# Mutating a minibinder against a Bacteroidota VCBS repeat-containing protein

The target is a VCBS repeat-containing protein from Bacteroidota: MKQIFKFYILLILGFLSSNSFCQNYNHIVFEVYGDLNKDGLADLVLVKEENKDKHNPFLLEIKFQEKDKSYRTVLSSETAVVDKFTGEDKITICLLESIEIKKGILIFNQSLIRGTFKHKFRFQKNNFELIGIHFNSANPGYFLTVDYNLSTGKMIEVKRAYETDKIIEENITIEKITPLPNLKKFNPLDHLY

The starting minibinder has 87 residues: MKKLSPEKLKGKQLKIDEDGDLVLVDENGNVVKIKEEYFPLIPLQFQGAYKKIPKEQAKSQLKVLIEFFKRKGEEEFARFFESLLKQ

The two are predicted to dock like this:
């Protein structure tokens, strides 16, 4: 009797564990091509969503093209793209608007309630390393722009008046981070600058 | 102050001062004003930090942020912090 009862419990747990866990990222929201590893072959960046989850999470995949035209997955992340919603109330505070590949640099462009920010990655040292952050916000009477080059550590903060586009204030500092953040373990919420 | 991180929040209190400004008060009573130009980042910074600080501190800080942004007429920000408080 105890043997049979253990068997049913194990089957039920195994069944629940094996078939109900996985997120189904079944809808592609971004598909971008470009050479990321300097081999002259266009690589692939995909962002897929699970839109039945109350948070509407995303899966980032990066695939390098091989000489035979096949694609090899080199990165998969469930954290590199911020969830669309905070929960069932469907509040959005950050949204990935676009992905670009420019001169081998992978760029994520995000919108905020009152601003934008970008994360820029370069494939180096066998990793996608965060090399740049750009933040822009609209404030009463001025724009704030922040450019952070993580490779050099140079951070430039500029306030510009709306009407004249004149620089009201400029601040330049050096802040080095070693090692550079890695896209594989990346959460945008930890790197706003 | 530009960034609300778990390290900067540890052992400190978020408050609305007598002038209506958002401030962080450390354990020695030192006061740092959070500048208005960085308010657009607060939702994301706090969402990244609030699970990494003690629950009662996070709850207290959420209530301060809700009140602050309501006073400013920033209802979308206030609703975001209310949603975190419900979790």
């Amino acid at each position: 009797m105890k043997q049979i009862f253990k068997f049913y419990i194990l089957l039920i747990l195994g069944f629940l564990s094996s078939n109900s866990f996985c997120q189904n990222y079944n809808h592609i929201v971004f598909e971008v091509y470009g050479d990321l590893n300097k081999d002259g072959l266009a690589d692939l960046v995909l962002v897929k969503e699970e839109n039945k989850d109350k948070h509407n999470p995303f899966l980032l995949e990066i695939k390098f093209q091989e000489k035979d035209k096949s694609y090899r997955t080199v990165l998969s992340s469930e954290t590199a793209v911020v969830d669309k919603f905070t929960g069932e109330d469907k509040i959005t505070i950050c949204l990935l608007e676009s992905i670009e590949i420019k001169k081998g640099i992978l760029i994520f462009n995000q919108s905020l309630i009152r601003g934008t920010f970008k994360h820029k990655f370069r494939f180096q040292k066998n990793n996608f390393e965060l090399i740049g952050i750009h933040f822009n916000s609209a404030n009463p009477g001025y724009f704030l722009t922040v450019d952070y080059n993580l490779s050099t550590g140079k951070m430039i903060e500029v306030k510009r008046a709306y009407e004249t586009d004149k620089i009201i204030e400029e601040n330049i500092t050096i802040e080095k981070i070693t090692p550079l953040p890695n896209l594989k373990k990346f959460n945008p919420l930890d790197h706003l600058y | 102050m530009k960034k609300l991180s778990p390290e900067k929040l540890k052992g400190k209190q978020l408050k609305i001062d007598e002038d209506g400004d958002l401030v962080l008060v450390d354990e020695n009573g030192n006061v740092v004003k959070i500048k208005e130009e960085y308010f657009p980042l607060i939702p994301l910074q706090f969402q990244g930090a609030y699970k990494k600080i003690p629950k009662e501190q996070a709850k207290s800080q959420l209530k301060v942020l809700i009140e602050f942004f309501k006073r400013k007429g920033e209802e979308e920000f206030a609703r975001f912090f209310e949603s975190l408080l419900k979790q």

Nothing here has been measured; every structure and every effect on binding is a model's prediction.

## Binder helices 1 and 3 and the loop before helix 1

The first candidate is Pro40→Leu + Phe80→His. In the binder, Pro40 of helix 1 rests on target Ser137, and Phe80 of helix 3 on target Thr86 and Ile93. Predicted binding is reduced relative to the start. The model finds no reliable binding orientation, so contacts cannot tell us which mutation is responsible.

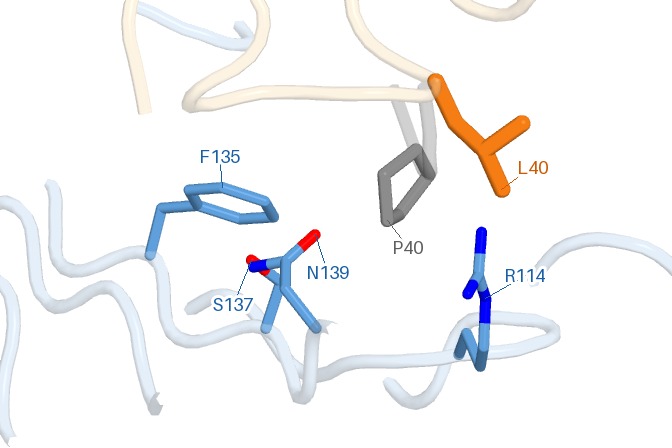
Pro40→Leu, overlaid on the earlier pose near target Phe135 and Ser137, with the old side chain gray, the new one orange and target residues blue. Each close-up shows one of several predicted models, with close polar atoms joined by dashes; the text counts only contacts that most of the models share.

Tyr38→Gln alters a loop residue that lies against target Leu144 and hydrogen-bonds to target Glu157. The mutation is predicted to be deleterious. Docking is again uncertain; glutamine can hydrogen-bond, but probably cannot replace the ring's packing.

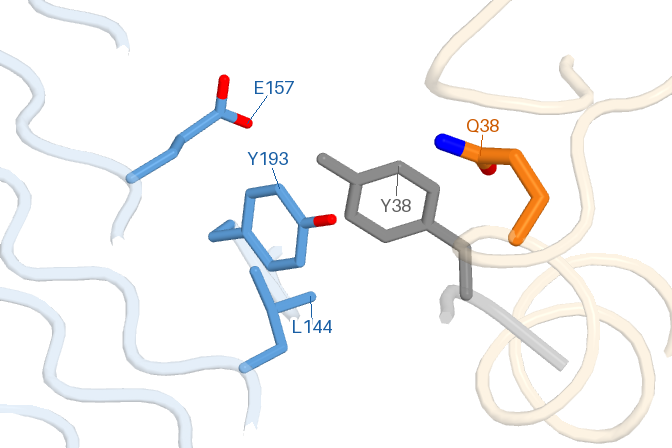
Tyr38→Gln beside target Leu144, Glu157 and Tyr193.

Phe80→Ile + Ser83→Thr changes the ring over target Thr86 and Ile93, and a serine grazing target Thr86, Asp89 and Ile91. The pair is predicted to destabilize the complex. No dependable structure emerges, though two β-branched residues may sit poorly in helix 3.

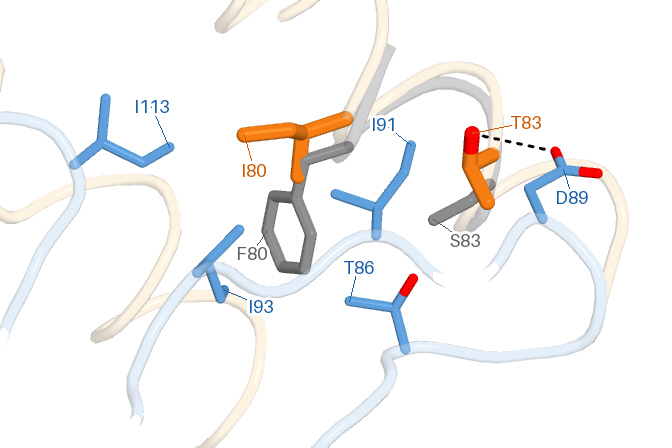
Phe80→Ile + Ser83→Thr near target Thr86, Asp89, Ile91 and Ile93.

Pro40→Asp + Gln45→Met replaces helix 1 residues touching target Ser137 and Leu192, respectively. Predicted binding is greatly improved, and this becomes the current lead. Asp40 nestles against target Leu112, Ile113, Arg114 and Phe135, hydrogen-bonding to the backbone of Ile113, Arg114 and Gly115, while Met45 only brushes target Leu192. A carboxylate cupped by backbone NH groups is the likelier source of the gain, although neither mutation is tested alone.

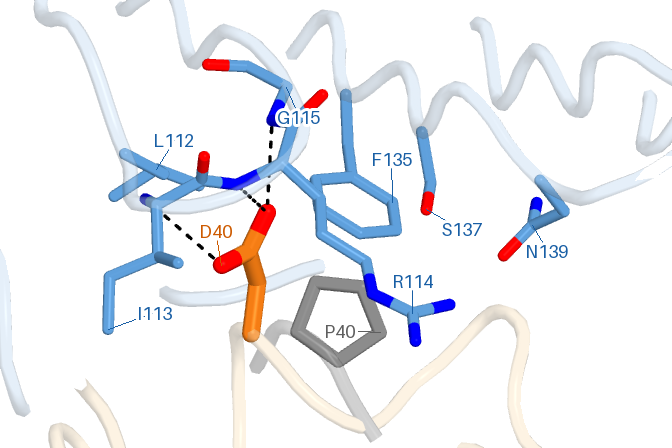
Pro40→Asp with target Leu112 through Gly115 and Phe135.

Tyr38→Pro removes a ring that now contacts target Phe135 as well as Leu144 and Glu157. Predicted binding is sharply reduced, and the binder cannot be placed with confidence. As with glutamine, lost ring packing is a plausible cause, and proline may also distort the loop.

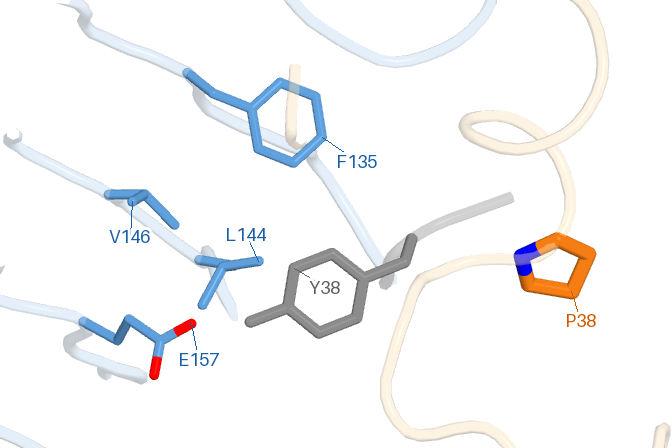
Tyr38→Pro, overlaid on the earlier pose, with target Phe135, Leu144 and Glu157.

Tyr38→Val + Asp40→Arg changes the same tyrosine and the aspartate bonded to the target's 113–115 backbone. This is predicted to be strongly deleterious. The pose is unreliable, but arginine cannot accept those hydrogen bonds and valine has less reach than tyrosine, so either could contribute.

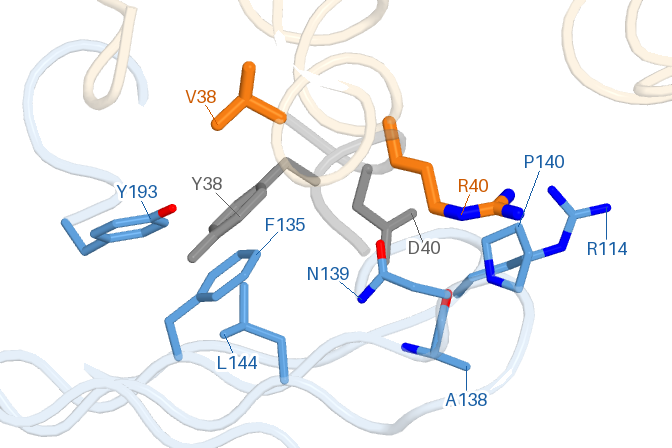
Tyr38→Val + Asp40→Arg near target Arg114, Phe135 and Leu144.

Asp40→Leu + Ser83→Glu alters two residues that bond to the target's backbone, Asp40 at 113–115 and Ser83 now at Glu88 and Asp89. The complex is predicted to be greatly destabilized, with no trustworthy arrangement. Leucine resembles aspartate in shape but lacks its acceptors, which may explain part of the loss.

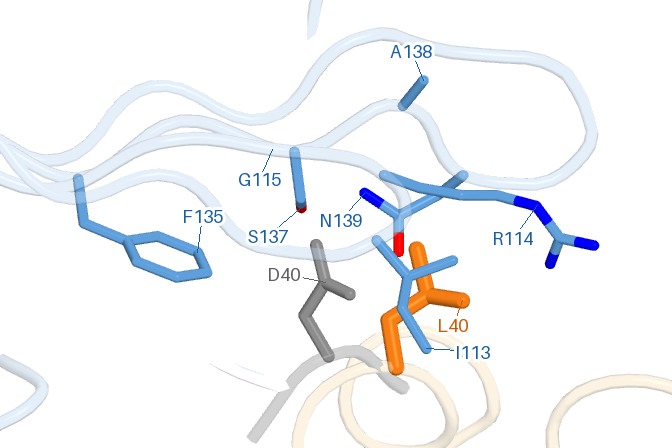
Asp40→Leu beside target Ile113, Arg114 and Gly115.

## The target's C-terminal patch and nearby loops

In Lys2→Arg + Leu41→Arg, both original residues meet target Tyr193: Lys2 through a backbone hydrogen bond, and Leu41 by packing against it and target Phe135. Predicted binding is much reduced. Arg2 makes only glancing contacts, while Arg41 keeps both neighbors, reaches target Leu192 and bonds to the Tyr193 backbone. Placing a charge on this nonpolar patch may cost more than the bond returns.

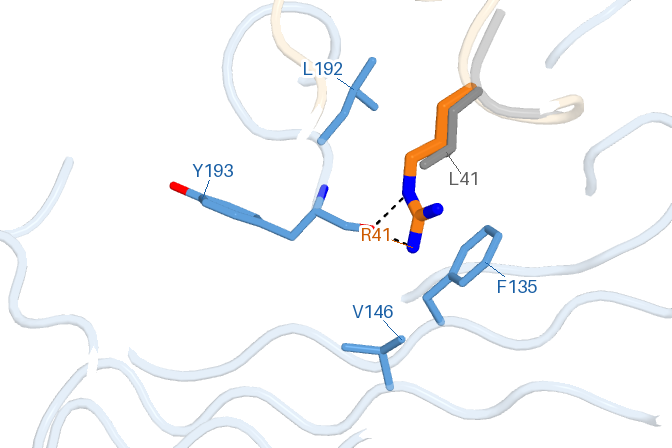
Leu41→Arg among target Phe135, Leu192 and Tyr193.

Gln47→Leu replaces a helix 1 residue that hydrogen-bonds to target Thr86 and leans on it and Leu189. The mutation is predicted to be beneficial and joins the current lead. Leu47 keeps both packing partners, and binder Leu44 gains target Cys94, Leu112 and Phe117, although binder Phe80 leaves Thr86. Better hydrophobic seating of the helix seems to outweigh the lost hydrogen bond.

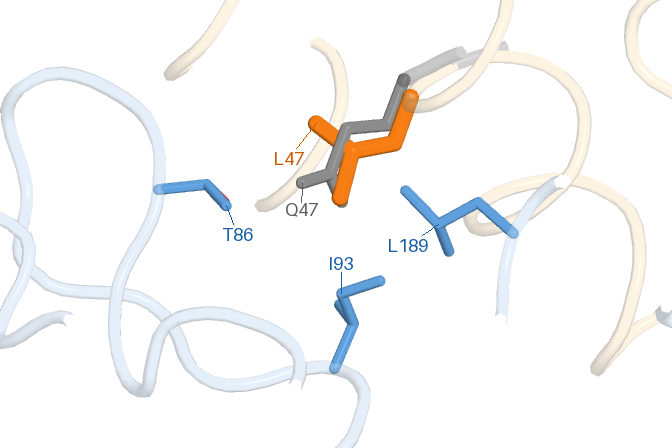
Gln47→Leu with target Thr86, Ile93 and Leu189.

Pro6→Met + Ser83→Arg involves a loop proline on target Leu189 and the serine bonded to the backbone of target Glu88 and Asp89. Together they are predicted to destabilize the complex severely. Met6 scarcely reaches Leu189, Arg83 keeps the Asp89 bond but not the Glu88 one, and salt bridges from binder Glu36 to target Arg114 and binder Lys86 to target Asp89 disappear. Any of these losses could matter.

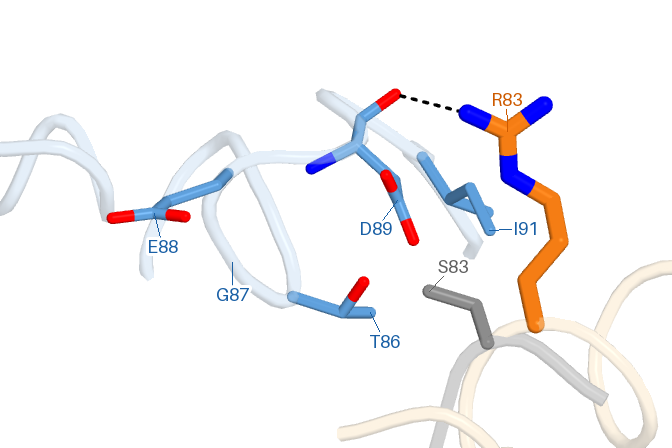
Ser83→Arg near target Glu88, Asp89 and Ile91.

Asp40→Ile changes only the carboxylate held by the target's 113–115 backbone. Predicted binding is reduced. Ile40 fits against target Arg114, Phe135 and Ser137 but makes none of the hydrogen bonds, suggesting that packing cannot substitute for them.

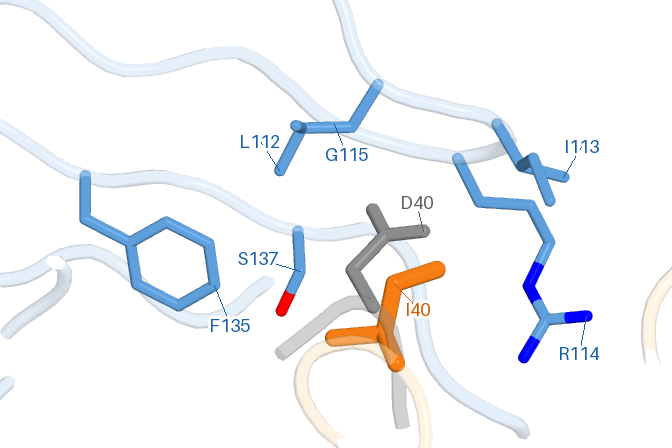
Asp40→Ile with target Ile113, Arg114, Gly115 and Phe135.

Leu41→Phe enlarges the side chain lying on target Phe135 and Tyr193. The predicted effect is deleterious. The ring keeps both partners and adds target Leu192, while binder Asp40 loses touch with Phe135; these small shifts do not clearly explain the result.

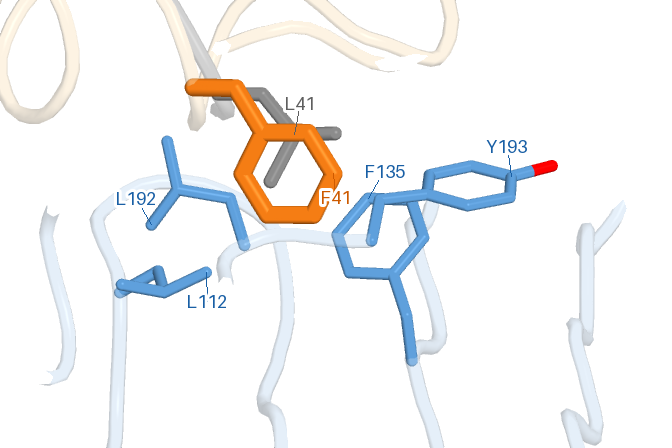
Leu41→Phe among target Phe135, Leu192 and Tyr193.

Leu4→Gly + Glu74→Pro changes two loop residues, one skimming target Leu192 and Tyr193, the other salt-bridged to target Arg114. Predicted binding is greatly reduced. Gly4 stays peripheral, Pro74 touches Arg114 without pairing its charge, and binder Lys3 switches from target Glu175 to Glu157. Either the lost Arg114 bridge or altered loop geometry could be responsible.

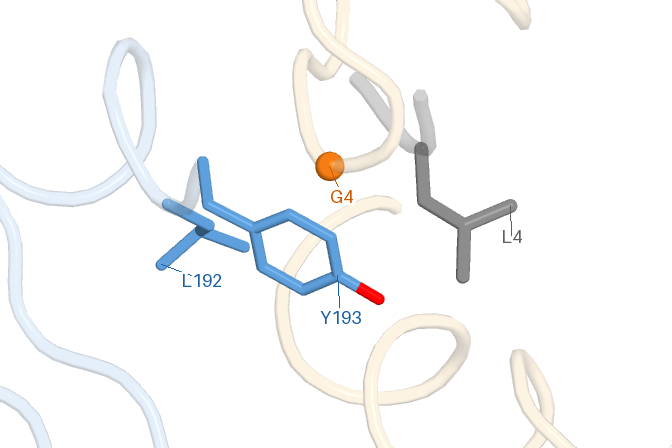
Leu4→Gly near target Leu192 and Tyr193.

Leu41→Arg now comes alone, at the contact with target Phe135 and Tyr193. It is predicted to be strongly deleterious. Arg41 touches and hydrogen-bonds to Tyr193 but leaves Phe135, and binder Leu44 loses target Cys94. This mutation thus suffices for a large predicted loss, probably because the patch accommodates charge poorly.

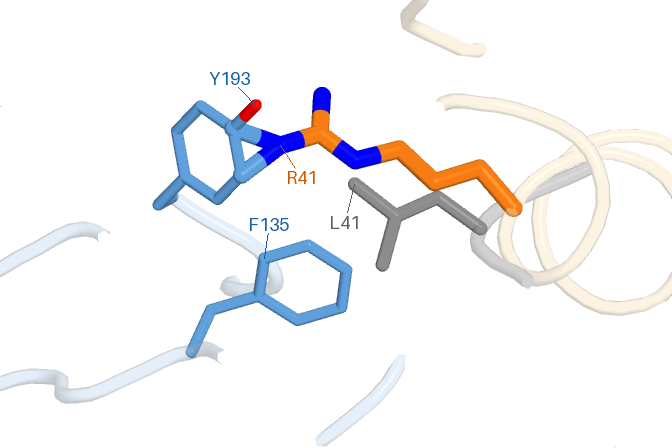
Leu41→Arg beside target Phe135 and Tyr193.

## The binder's N-terminus and helical face

Met1→Asn changes a residue with no persistent target contact. Predicted binding is essentially unchanged, and the current lead stays. Asn1 just grazes target Glu175, and binder Lys3 trades that salt-bridge partner for target Glu157, suggesting an adaptable terminus.

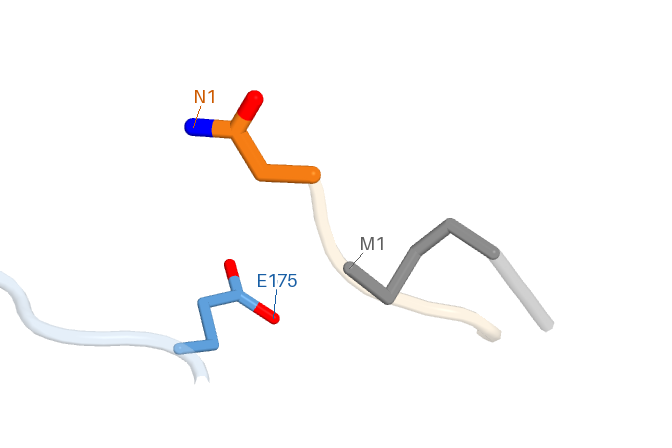
Met1→Asn near target Glu175, with the old binder overlaid on the new pose.

Pro43→Ala + Ile53→Leu pairs two helix 1 positions, the first against target Ile93 and the second without a steady partner. The combination is predicted to stabilize the complex and is carried forward. Ala43 retains Ile93, and Leu53 still has no steady contact. Binder Phe77 gains target Ile93, and binder Phe80 and Ser83 engage target Thr86, though binder Tyr38 loses target Phe135 and Glu157. Removing a helical proline may let the helices settle better, but the two contributions cannot be separated.

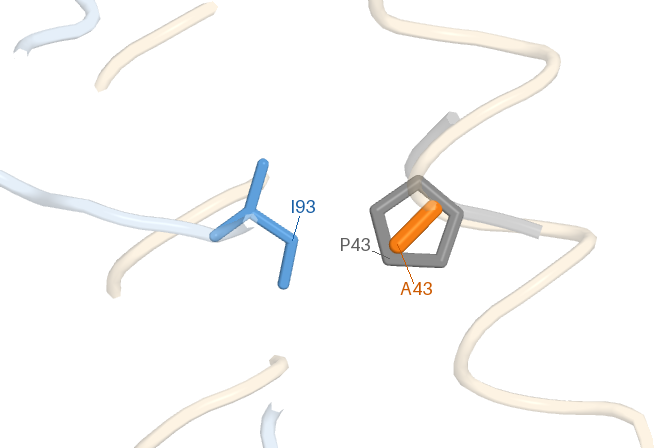
Pro43→Ala beside target Ile93.

Leu41→Tyr again replaces the leucine on target Phe135 and Tyr193. It is predicted to be about neutral and is not kept. Tyr41 exchanges Phe135 for target Leu192 and hydrogen-bonds to the Tyr193 backbone. That bond, unavailable to phenylalanine and made without arginine's charge, may offset the loss of leucine's fit.

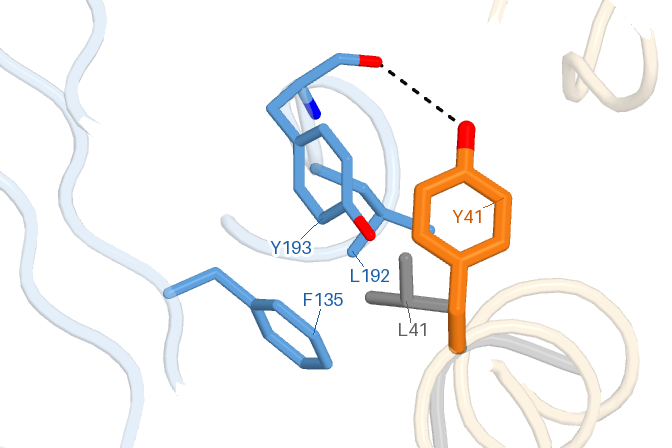
Leu41→Tyr among target Phe135, Leu192 and Tyr193.

Leu47→Val + Glu76→Asp shortens side chains resting on target Leu189 and Ile113, respectively. Predicted binding is reduced. Both contacts persist and Val47 adds target Thr86, while binder Ser83 moves from target Thr86 and Ile91 to the Glu88 and Asp89 backbone. The contacts offer no clear cause, though both new residues generally favor helices less.

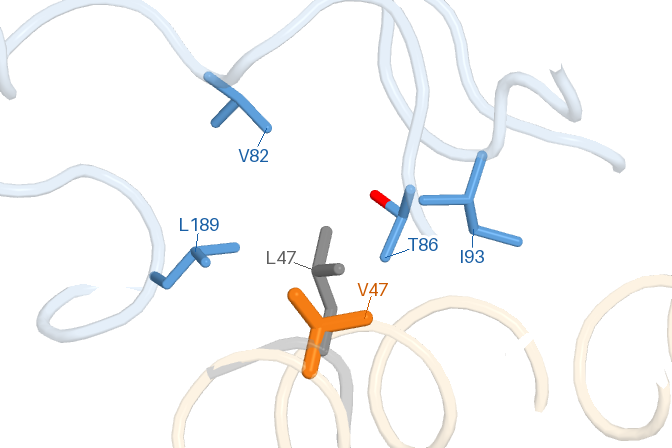
Leu47→Val with target Val82, Thr86, Ile93 and Leu189.

## The whole interface

The best design carries Pro40→Asp + Pro43→Ala + Gln45→Met + Gln47→Leu + Ile53→Leu, and its predicted binding is greatly improved over the start, with a confidently modelled interface.

Its sequence is: MKKLSPEKLKGKQLKIDEDGDLVLVDENGNVVKIKEEYFDLIALMFLGAYKKLPKEQAKSQLKVLIEFFKRKGEEEFARFFESLLKQ

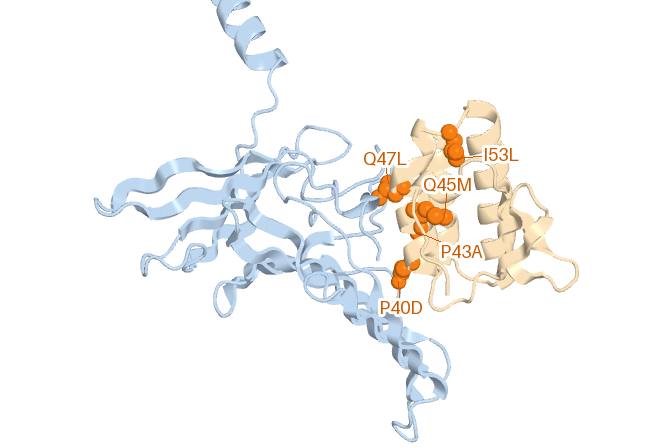
The final complex, with the target pale blue, the binder pale orange and side chains that differ from the start as orange spheres.

The predictions favor aspartate at binder position 40, accepting hydrogen bonds from the target's 113–115 backbone, beside a hydrophobic helix face. There Leu41 covers target Phe135 and Tyr193, with tyrosine tolerated in its place; Leu44 reaches target Cys94, Leu112, Phe117, Leu189 and Leu192; and Leu47 rests on target Leu189. Binder Ala43, Phe77 and Phe80 gather around target Ile93, and binder Tyr38 lays a ring on target Leu144. Polar contacts complete the modelled interface: binder Glu36 and Glu74 pair with target Arg114, binder Glu37 with target Lys159, and the binder's small Ser83 bonds to target Thr86.

The predictions disfavor replacing Tyr38, trading Asp40 for a nonpolar side chain, and putting arginine or phenylalanine at 41. Changes to Glu74, Phe80 and Ser83, arginine at 40 and shorter side chains at 47 and 76 also look unfavorable, though that evidence comes only from paired mutations.